The problem here is to hold a mostly helical surface that mixes charge and grease. The target is UPF0145 protein SAMN05444716_10488 from Streptomyces, possibly one domain of it, and the binder is a nanobody, which reaches its target mainly through three loops, CDR1, CDR2 and CDR3. Structures and outcomes alike are computed, not measured: each change in binding reflects how a structure prediction model scores that mutant's interface.

Target sequence: MDIEDFGGGPSAEAEVLVVTTDDVPGRRVARVVGEVFGLTVRSRNLGSQIGSGIKSMFGGELRGLSKTLAETRAQAVERLIEQARARGANAVLAMRYEVSTADFGTEVCAYGTAVVLVDADS

Starting nanobody: QVQLVESGGGLVRTGGSLRLSCAASGSDLYGWRAKWYRQAPGLQREWIATITLEGKTTYASSVEGRFTGSRENEETVYLYLNNLEPEDTAVYYCEVRDLLGFRSYWGQGTQVTVSS

This is the structural model for those sequences.
Amino acid sequence: MDIEDFGGGPSAEAEVLVVTTDDVPGRRVARVVGEVFGLTVRSRNLGSQIGSGIKSMFGGELRGLSKTLAETRAQAVERLIEQARARGANAVLAMRYEVSTADFGTEVCAYGTAVVLVDADS
Amino acid sequence: QVQLVESGGGLVRTGGSLRLSCAASGSDLYGWRAKWYRQAPGLQREWIATITLEGKTTYASSVEGRFTGSRENEETVYLYLNNLEPEDTAVYYCEVRDLLGFRSYWGQGTQVTVSS
């Protein structure tokens, strides 16, 4: 149940479901919208923020880097969701990450198939 | 394992202002968007605002121009309620939608009461 259905008017922000599977139990694909993606690029020169934990305990330093990388993935997913919503999708199936390193930094891309899901039994 | 606290509600007069706060943290919570809802007595819960991870805001037409959302940091968002009217009386909820965990967390709600 989506809260936007409670008479809040037509501007309600629709939920976009993101999964790594090809389907969602109880739901069927009514329409395939197409591929969507969200890109985030982290500069190579963010080393002072990432490296600020290098002087601490080695475990703490690794957690600081892991936190930053996880935040990068979250940002990519947010951008993926916004693209899917803009194209009228309510879900993204088979979402994957692609991570690459280049001279300017690290690129994280979240991508998947944007679709419109409906209840299978309705 | 997500800790979520809403605060800032209270009693104000018509035309008054309040600042609601939604604070969330957790060992596996790395990026989330805040969705604000309210539920007036006898009515269904209504979406009113979204504050994204990057700080972009969207609003329901019923509150646009009067309410302003902002992200203070990765753990805290605010919703500023201005020019409050008695019709804004409701319990206000923050939904924390975890961008990596595919799930949402809900706060307990904070009561806003607007008197004539």

Numbers run sequentially along each chain, so the nanobody's may differ from standard antibody numbering.

On the target's helices, the acids Glu71, Glu78 and Glu82 sit among the bases Lys67, Arg73, Arg79 and Arg85, with small or greasy residues such as Ala70, Ala74, Val77 and Ile81 between them. Beside the helices runs a loop containing Glu13 and Glu15, and Phe6 and Val18 add further nonpolar surface. Which binder side chains suit each patch? Each mutant below is compared with the incumbent, the best design so far.

Mutant 1: E95R

Binder residue 95 lies in CDR3. The edit replaces an acid with a base, reversing the charge. What happens to binding?

Result: Predicted affinity rises, and E95R becomes the incumbent. In the starting design, the binder's Glu95 sits near the target's Glu15, acid facing acid. Arg95 instead forms a salt bridge with the target's Asp5. The likely reason is that attraction replaces repulsion, though the whole pose also shifts: binder Thr50 loses its hydrogen bond to Glu13, while binder Lys35 gains one to that residue's backbone.

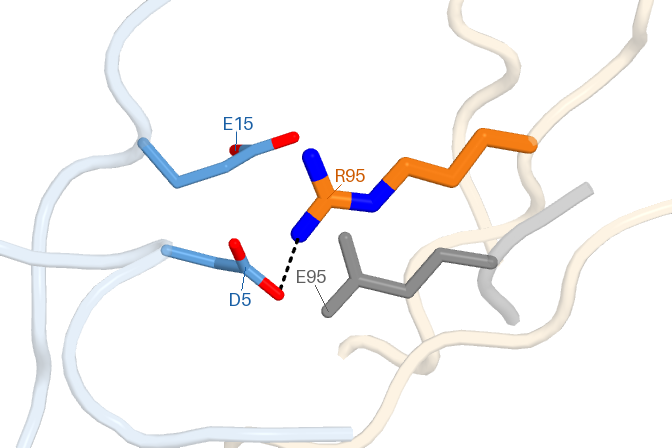
The E95R edit, with the old side chain in gray, the new one in orange, and target residues Asp5 and Glu15 in blue. The close-ups each come from a single predicted structure, whose polar contacts are dashed; only those that persist from model to model count as bonds in the text.

Mutant 2: E54F/L99F

Two edits bring in phenylalanine: one replaces an acid in CDR2, the other a leucine in CDR3. Can the interface use two more aromatic rings?

Result: The pair is predicted to impair binding severely, and the incumbent stays. Before the edits, binder Glu54 bonds to the target's Gln75 and forms a salt bridge with Arg79, while Leu99 rests against Ala74 and Glu78. The model finds no reliable placement for the mutant, so its new contacts cannot be read. Phe54 cannot replace the lost charge pairing, but the two edits come together and neither can be singled out.

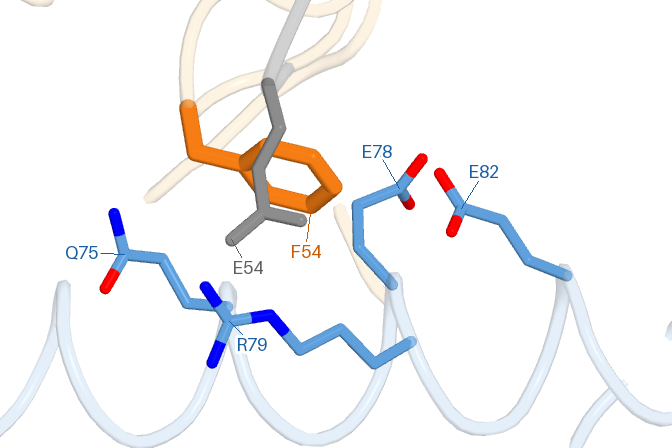
The E54F edit, shown with target residues Gln75, Glu78, Arg79 and Glu82.

Mutant 3: K35Y/S104V

Residue 35 is in CDR1 and residue 104 in CDR3. One edit trades a positive charge for an aromatic ring, the other a small polar side chain for a nonpolar one. Is the lysine's charge worth keeping?

Result: Predicted binding is stronger, and the double mutant becomes the incumbent. Lys35 had a salt bridge with the target's Glu15; Tyr35 keeps contact with Glu15 but without the charge. Binder Arg95 now turns from Asp5 to pair with Glu15. Perhaps removing one base leaves that acid freer for another. Residue 104 has no steady target contact before or after, yet its share in the gain remains untested.

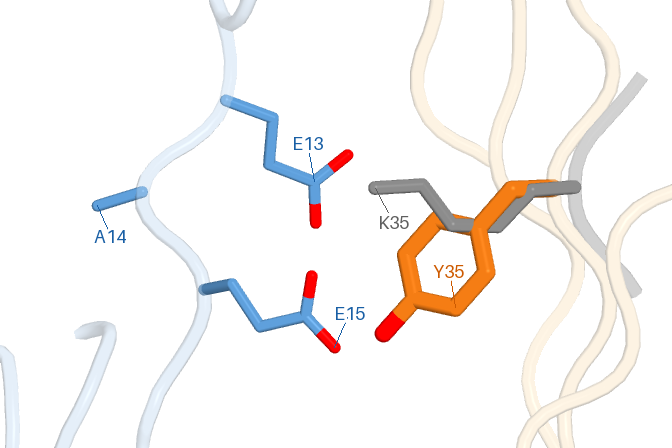
The K35Y edit, shown with target residues Glu13, Ala14 and Glu15.

Mutant 4: Y35R

This single edit puts a positive charge back at position 35, now as arginine. Does it help beside the target's acidic loop?

Result: It is predicted to diminish binding, so Tyr35 stays. Arg35 actually gains contacts: a salt bridge with Glu15 and hydrogen bonds to the backbone of Glu13 and Ala14. Those gains cannot explain the loss. One possible cost is crowding of positive charge, since binder Arg95 and Arg97 already pair with Glu15.

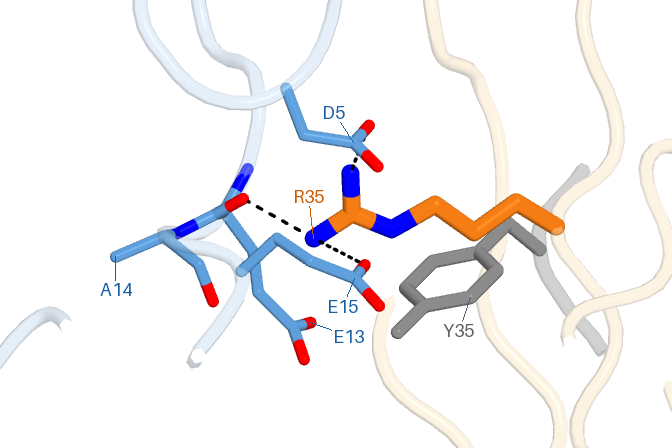
The Y35R edit, shown with target residues Asp5, Glu13, Ala14 and Glu15.

Mutant 5: Y30V/R95N

In CDR1, tyrosine 30 becomes the smaller valine; in CDR3, arginine 95 becomes the neutral asparagine. How much do a ring and a charge matter?

Result: Predicted affinity falls sharply, and the incumbent is unchanged. Tyr30 lies across the target's Lys67, Ala70 and Glu71, whereas Val30 no longer reaches Lys67. Asn95 loses the salt bridge with Glu15 and makes no steady contact. Both losses fit the result, since valine is smaller and asparagine carries no charge, but the pair does not show which weighs more.

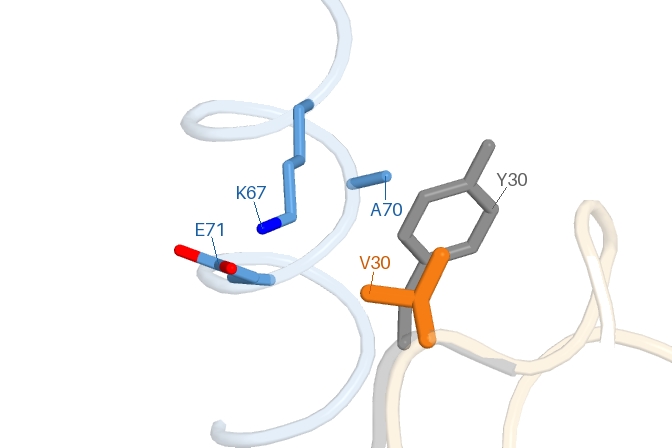
The Y30V edit, shown with target residues Lys67, Ala70 and Glu71.

Mutant 6: L53A/R97F

Leucine 53 in CDR2 is cut back to alanine, and arginine 97 in CDR3 becomes phenylalanine. Does the new ring make up for the lost bulk?

Result: Predicted binding is far weaker, and the incumbent stays. Leu53 covers Ala74, Gln75 and Glu78 on the target, and its backbone bonds to Glu78. Arg97 pairs with Glu15 and bonds to the backbone of Val16. The mutant has no dependable pose, so no replacement contacts can be described. Lost nonpolar cover at 53 and lost charge at 97 are both plausible causes.

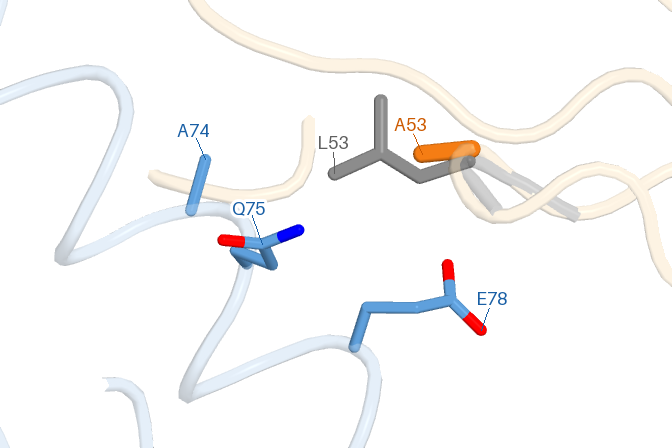
The L53A edit, with the mutant laid onto the earlier design's pose and target residues Ala74, Gln75 and Glu78 drawn.

Mutant 7: L100A

Here a CDR3 leucine alone is shortened to alanine. Is its bulk doing useful work?

Result: The edit is predicted to impair binding, so Leu100 remains. Leu100 sits against Ala70, Arg73 and Ala74; Ala100 still meets Arg73 and Ala74 but loses Ala70. The smaller side chain probably buries less nonpolar surface. Elsewhere, binder Leu53 loses its backbone hydrogen bond to Glu78, while binder Phe102 gains contact with the target's Met95.

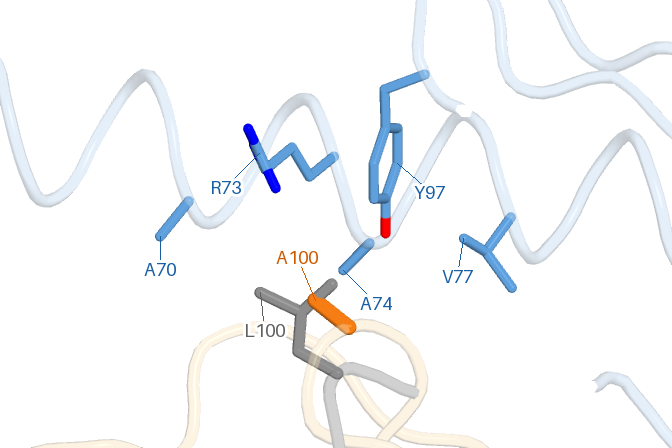
The L100A edit, shown with target residues Ala70, Arg73, Ala74, Val77 and Tyr97.

Mutant 8: F102Y

Phenylalanine 102, in CDR3, gains a hydroxyl group. Does a slightly more polar ring change the outcome?

Result: Predicted affinity holds about level, and the incumbent keeps Phe102. The phenylalanine rests on the target's Val18, while Tyr102 makes only slight contact there. Since weakening this contact costs little, Phe102 is probably not a major anchor in this design.

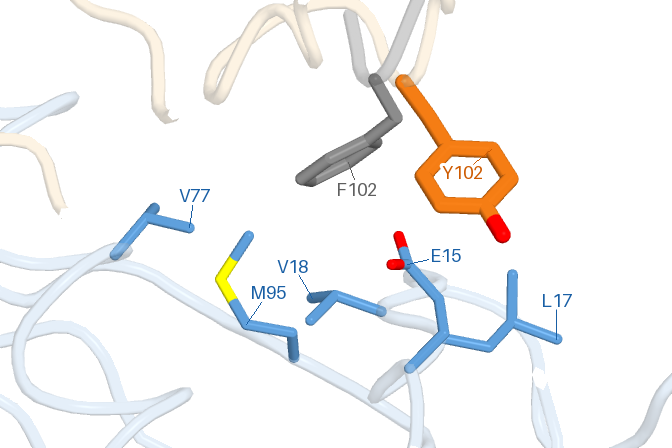
The F102Y edit, shown with target residues Glu15, Leu17, Val18, Val77 and Met95.

Mutant 9: R95K

One base replaces another at CDR3 position 95. Does it have to be arginine?

Result: Predicted binding is essentially unchanged, and Arg95 stays in the incumbent. Both side chains form a salt bridge with the target's Glu15. The positive charge seems to matter more here than which base carries it.

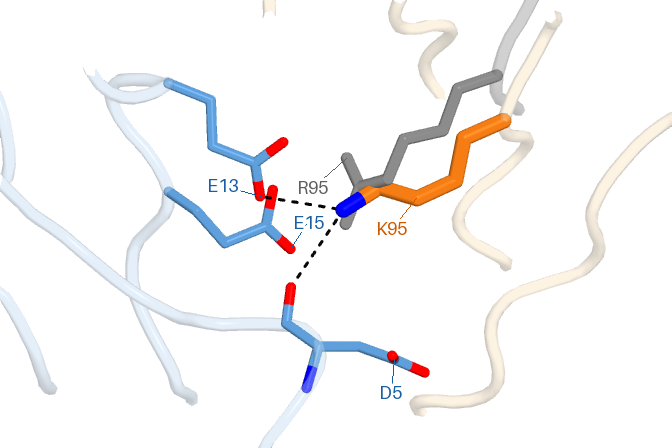
The R95K edit, shown with target residues Asp5, Glu13 and Glu15.

Mutant 10: R97D

At position 97, also in CDR3, an acid replaces a base. Can this site accept the opposite charge?

Result: The edit is predicted to diminish binding greatly, so the incumbent stands. Arg97 has a salt bridge with the target's Glu15 and a hydrogen bond to the backbone of Val16. Asp97 makes no steady contact, and binder Glu54 also stops touching Arg79. An acid cannot pair with Glu15 and would tend to be repelled by it, which likely accounts for much of the loss.

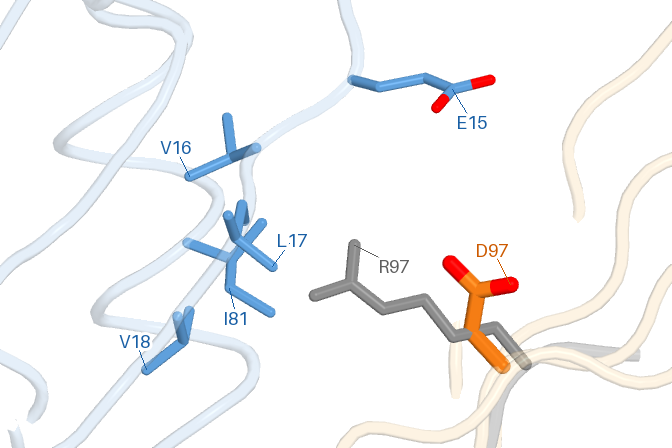
The R97D edit, shown with target residues Glu15, Val16, Leu17, Val18 and Ile81.

Mutant 11: E54S/R95E

Glutamate 54 in CDR2 becomes the small, neutral serine, while position 95 in CDR3 returns to glutamate. What does this shift in charge do?

Result: Predicted affinity drops steeply, and the incumbent is kept. Glu54 loses its salt bridge with Arg79 and its bond to Gln75; Ser54 has only a backbone hydrogen bond to Glu78. Glu95 loses the pairing with Glu15 and finds no steady partner. The renewed acid near Glu15 is a likely part of the problem, but the pair alone does not separate it from the change at 54.

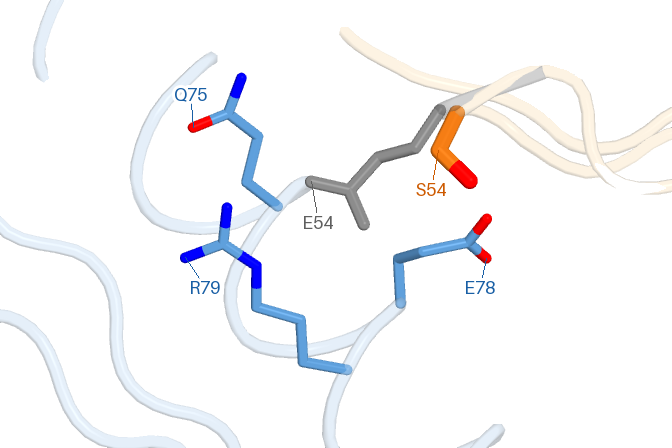
The E54S edit, shown with target residues Gln75, Glu78 and Arg79.

Mutant 12: R33G

Arginine 33, in CDR1, loses its entire side chain. How much rests on it?

Result: Predicted binding is much weaker, and Arg33 stays. It forms salt bridges with two helix acids, Glu78 and Glu82, despite having the target's Arg85 nearby. Gly33 has no side chain to make either and keeps no steady contact. Loss of this double charge pairing is the simplest explanation.

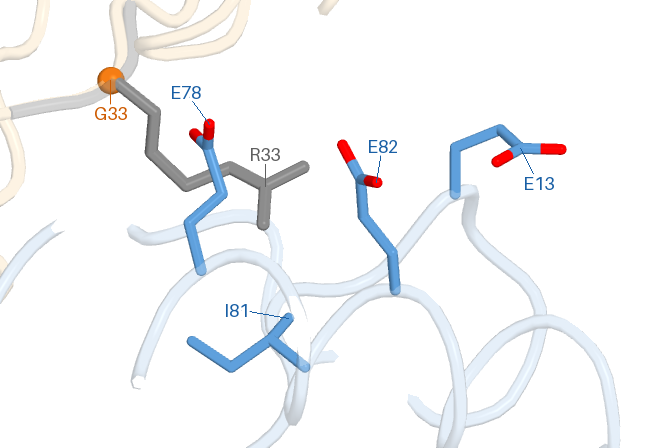
The R33G edit, shown with target residues Glu13, Glu78, Ile81 and Glu82.

Mutant 13: E54S/R97F

Serine again replaces glutamate 54, this time alongside phenylalanine at 97. Both edits remove charge. Can the interface manage without it?

Result: The pair leaves predicted affinity about where it was, so the incumbent is retained. The salt bridges from Glu54 to Arg79 and from Arg97 to Glu15 disappear. In return, Phe97 settles against the target's Val18 and Ile81, and binder Tyr37 bonds to Glu15. Nonpolar contact may be offsetting the lost charge pairs, though the separate effect of each edit is hidden.

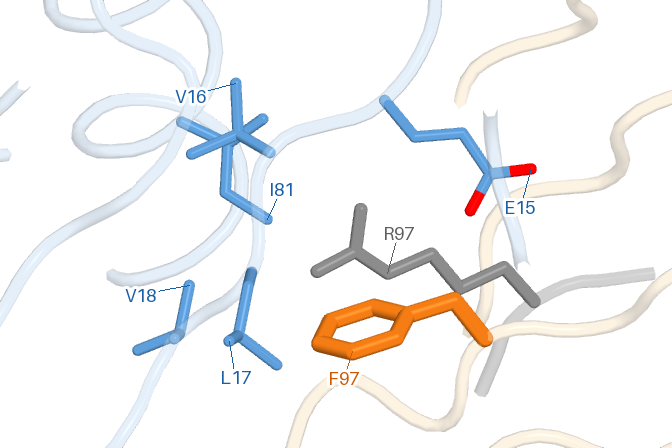
The R97F edit, shown with target residues Glu15, Val16, Leu17, Val18 and Ile81.

Mutant 14: L53Q/L99I

Leucine 53 in CDR2 becomes polar glutamine, and leucine 99 in CDR3 becomes its isomer isoleucine. Which properties of leucine matter here?

Result: The double mutant is predicted to impair binding, and the incumbent stays. Ile99 touches the same target residues as Leu99: Ala74, Val77 and Glu78. Gln53 keeps the backbone hydrogen bond to Glu78 but loses side-chain contact with Ala74, Gln75 and Glu78. The polar side chain at 53 is therefore the likelier weak point, though this is not isolated.

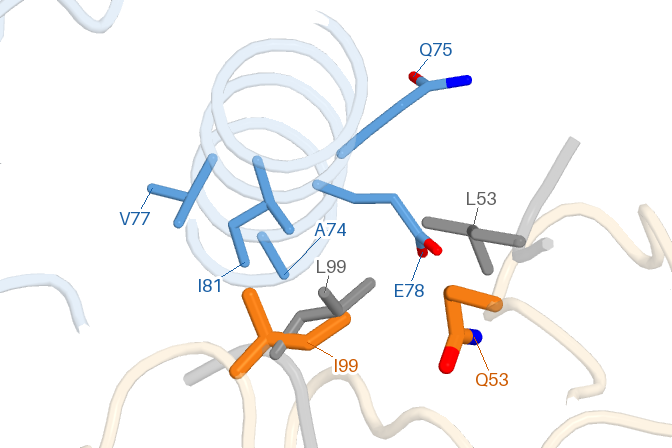
The L53Q and L99I edits, shown with target residues Ala74, Gln75, Val77, Glu78 and Ile81.

Mutant 15: L53H/K56Y

Two CDR2 edits bring in rings: histidine for leucine 53 and tyrosine for lysine 56. Are they good substitutes?

Result: Predicted affinity falls, and neither edit is carried forward. His53 still contacts Glu78 but leaves Ala74 and Gln75. Tyr56 makes no steady contact, whereas Lys56 has a salt bridge with the target's Glu82. Less nonpolar cover and a lost charge pair both fit the decline, but the pose also shifts, so the blame cannot be divided.

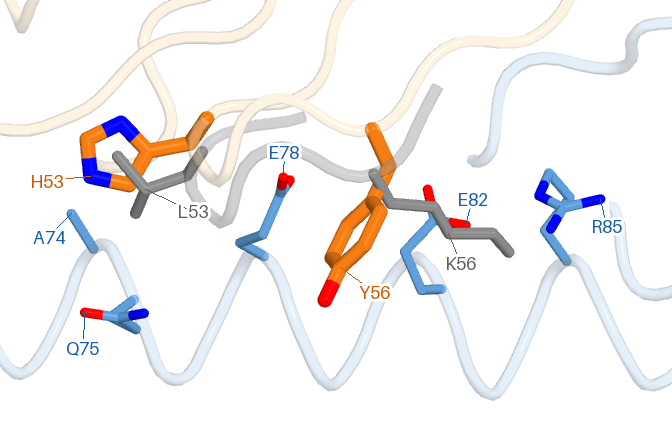
The L53H and K56Y edits, shown with target residues Ala74, Gln75, Glu78, Glu82 and Arg85.

Mutant 16: L53I

Now position 53 changes alone, to a side chain of equal size and similar greasiness. Is being nonpolar enough?

Result: Predicted binding is weaker, so Leu53 holds its place. Ile53 still touches Ala74 and Glu78 but loses Gln75 and the backbone hydrogen bond to Glu78. As size and polarity barely change, the differently branched shape may simply fit less well.

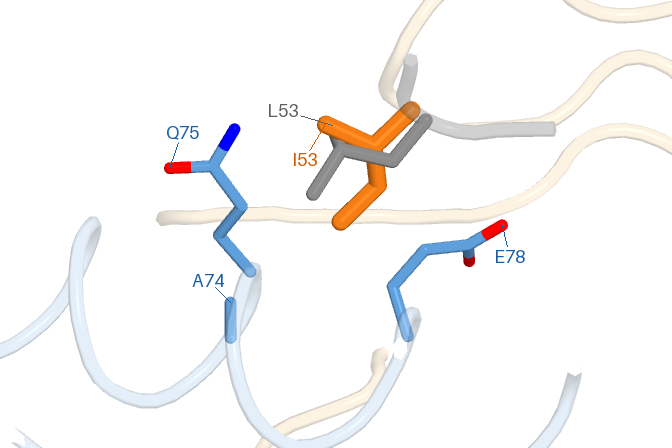
The L53I edit, shown with target residues Ala74, Gln75 and Glu78.

Mutant 17: T58Y/F102H

Threonine 58 in CDR2 grows into tyrosine, while phenylalanine 102 in CDR3 becomes the more polar histidine. Does the exchange pay?

Result: The pair is predicted to improve binding and becomes the incumbent. Thr58 has one hydrogen bond, to the target's Glu13. Tyr58 gives that up, bonds to Glu82 and lies against Ala14, Glu82 and Arg85. His102 keeps contact with Val18 and adds Phe6. The larger ring at 58 plausibly helps by covering more surface, but the edits arrive together and the credit stays shared.

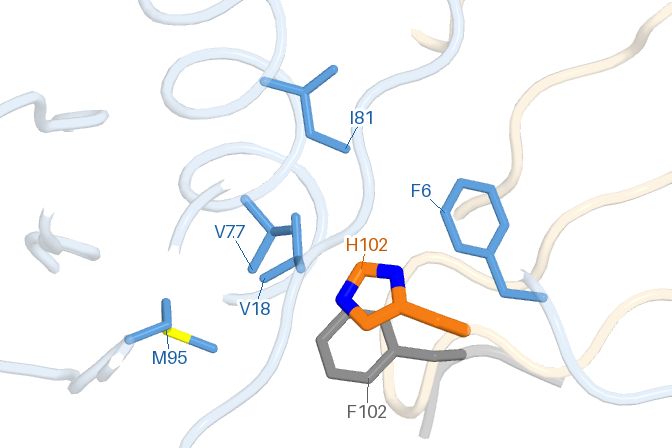
The F102H edit, shown with target residues Phe6, Val18, Val77, Ile81 and Met95.

Mutant 18: Y58S/H102L

The same two positions change again: tyrosine 58 shrinks to serine, and histidine 102 becomes leucine. Can smaller or greasier side chains do the job?

Result: This is predicted to diminish binding, and the incumbent remains. Ser58 bonds to Glu13 but loses Tyr58's contacts with Ala14, Glu82 and Arg85. Leu102 touches Phe6 but no longer Val18. Binder Lys56 does regain a salt bridge with Glu82, evidently without making up the difference. Reduced cover at both positions fits the fall, with neither edit isolated.

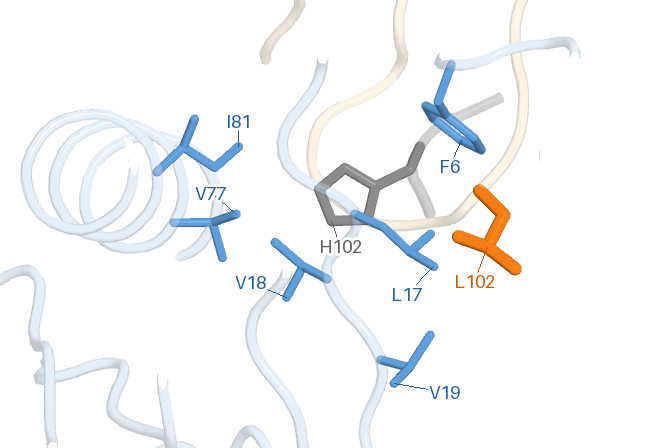
The H102L edit, shown with target residues Phe6, Leu17, Val18, Val19, Val77 and Ile81.

The best design

The best design is therefore the incumbent from mutant 17, which carries E95R, K35Y, S104V, T58Y and F102H. Its predicted binding is far stronger than that of the starting nanobody, and its modelled interface is confident.

Final nanobody: QVQLVESGGGLVRTGGSLRLSCAASGSDLYGWRAYWYRQAPGLQREWIATITLEGKTYYASSVEGRFTGSRENEETVYLYLNNLEPEDTAVYYCRVRDLLGHRVYWGQGTQVTVSS

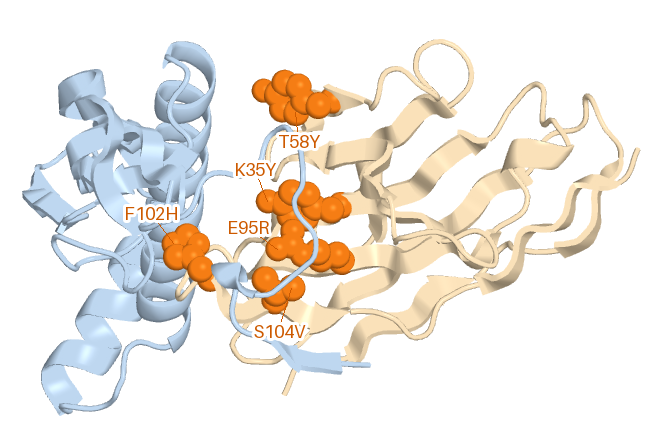
The whole final complex, with the target in pale blue, the binder in pale orange, and the side chains that differ from the start as orange spheres.

What this target wants from a binder

The predictions favor positive charge where the binder meets the target's acids. Arg33 pairs with Glu78 and Glu82, and removing its side chain is very costly. At 95, a base facing Glu15 is favored, with arginine and lysine about equal; glutamate is best avoided. More positive charge is not always better, however: at 35, tyrosine is preferred to arginine.

Between the charges, the helices favor well-fitted nonpolar side chains. Leu53 is the clearest case: isoleucine alone weakens predicted binding, and every pair that replaces this leucine does worse too. Leu100 also needs its bulk over Ala70, Arg73 and Ala74. Tyr30 and Leu99 make similar contacts, but their edits were never tested alone.

Position 97 is more flexible. Aspartate is strongly disfavored, while phenylalanine is tolerated alongside Ser54 but not alongside Ala53. Glu54 pairs with Arg79, yet its own importance remains unsettled.

Tyrosine at 58 with histidine at 102 is the best combination seen, although the share of each is unknown. At 102 alone, phenylalanine and tyrosine score about alike. The contribution of Val104 is also open.

In short, the predictions favor a binder that matches bases to Glu15, Glu78 and Glu82, keeps full-sized leucines over the helices, and avoids both acids near Glu15 and trimmed side chains at the core.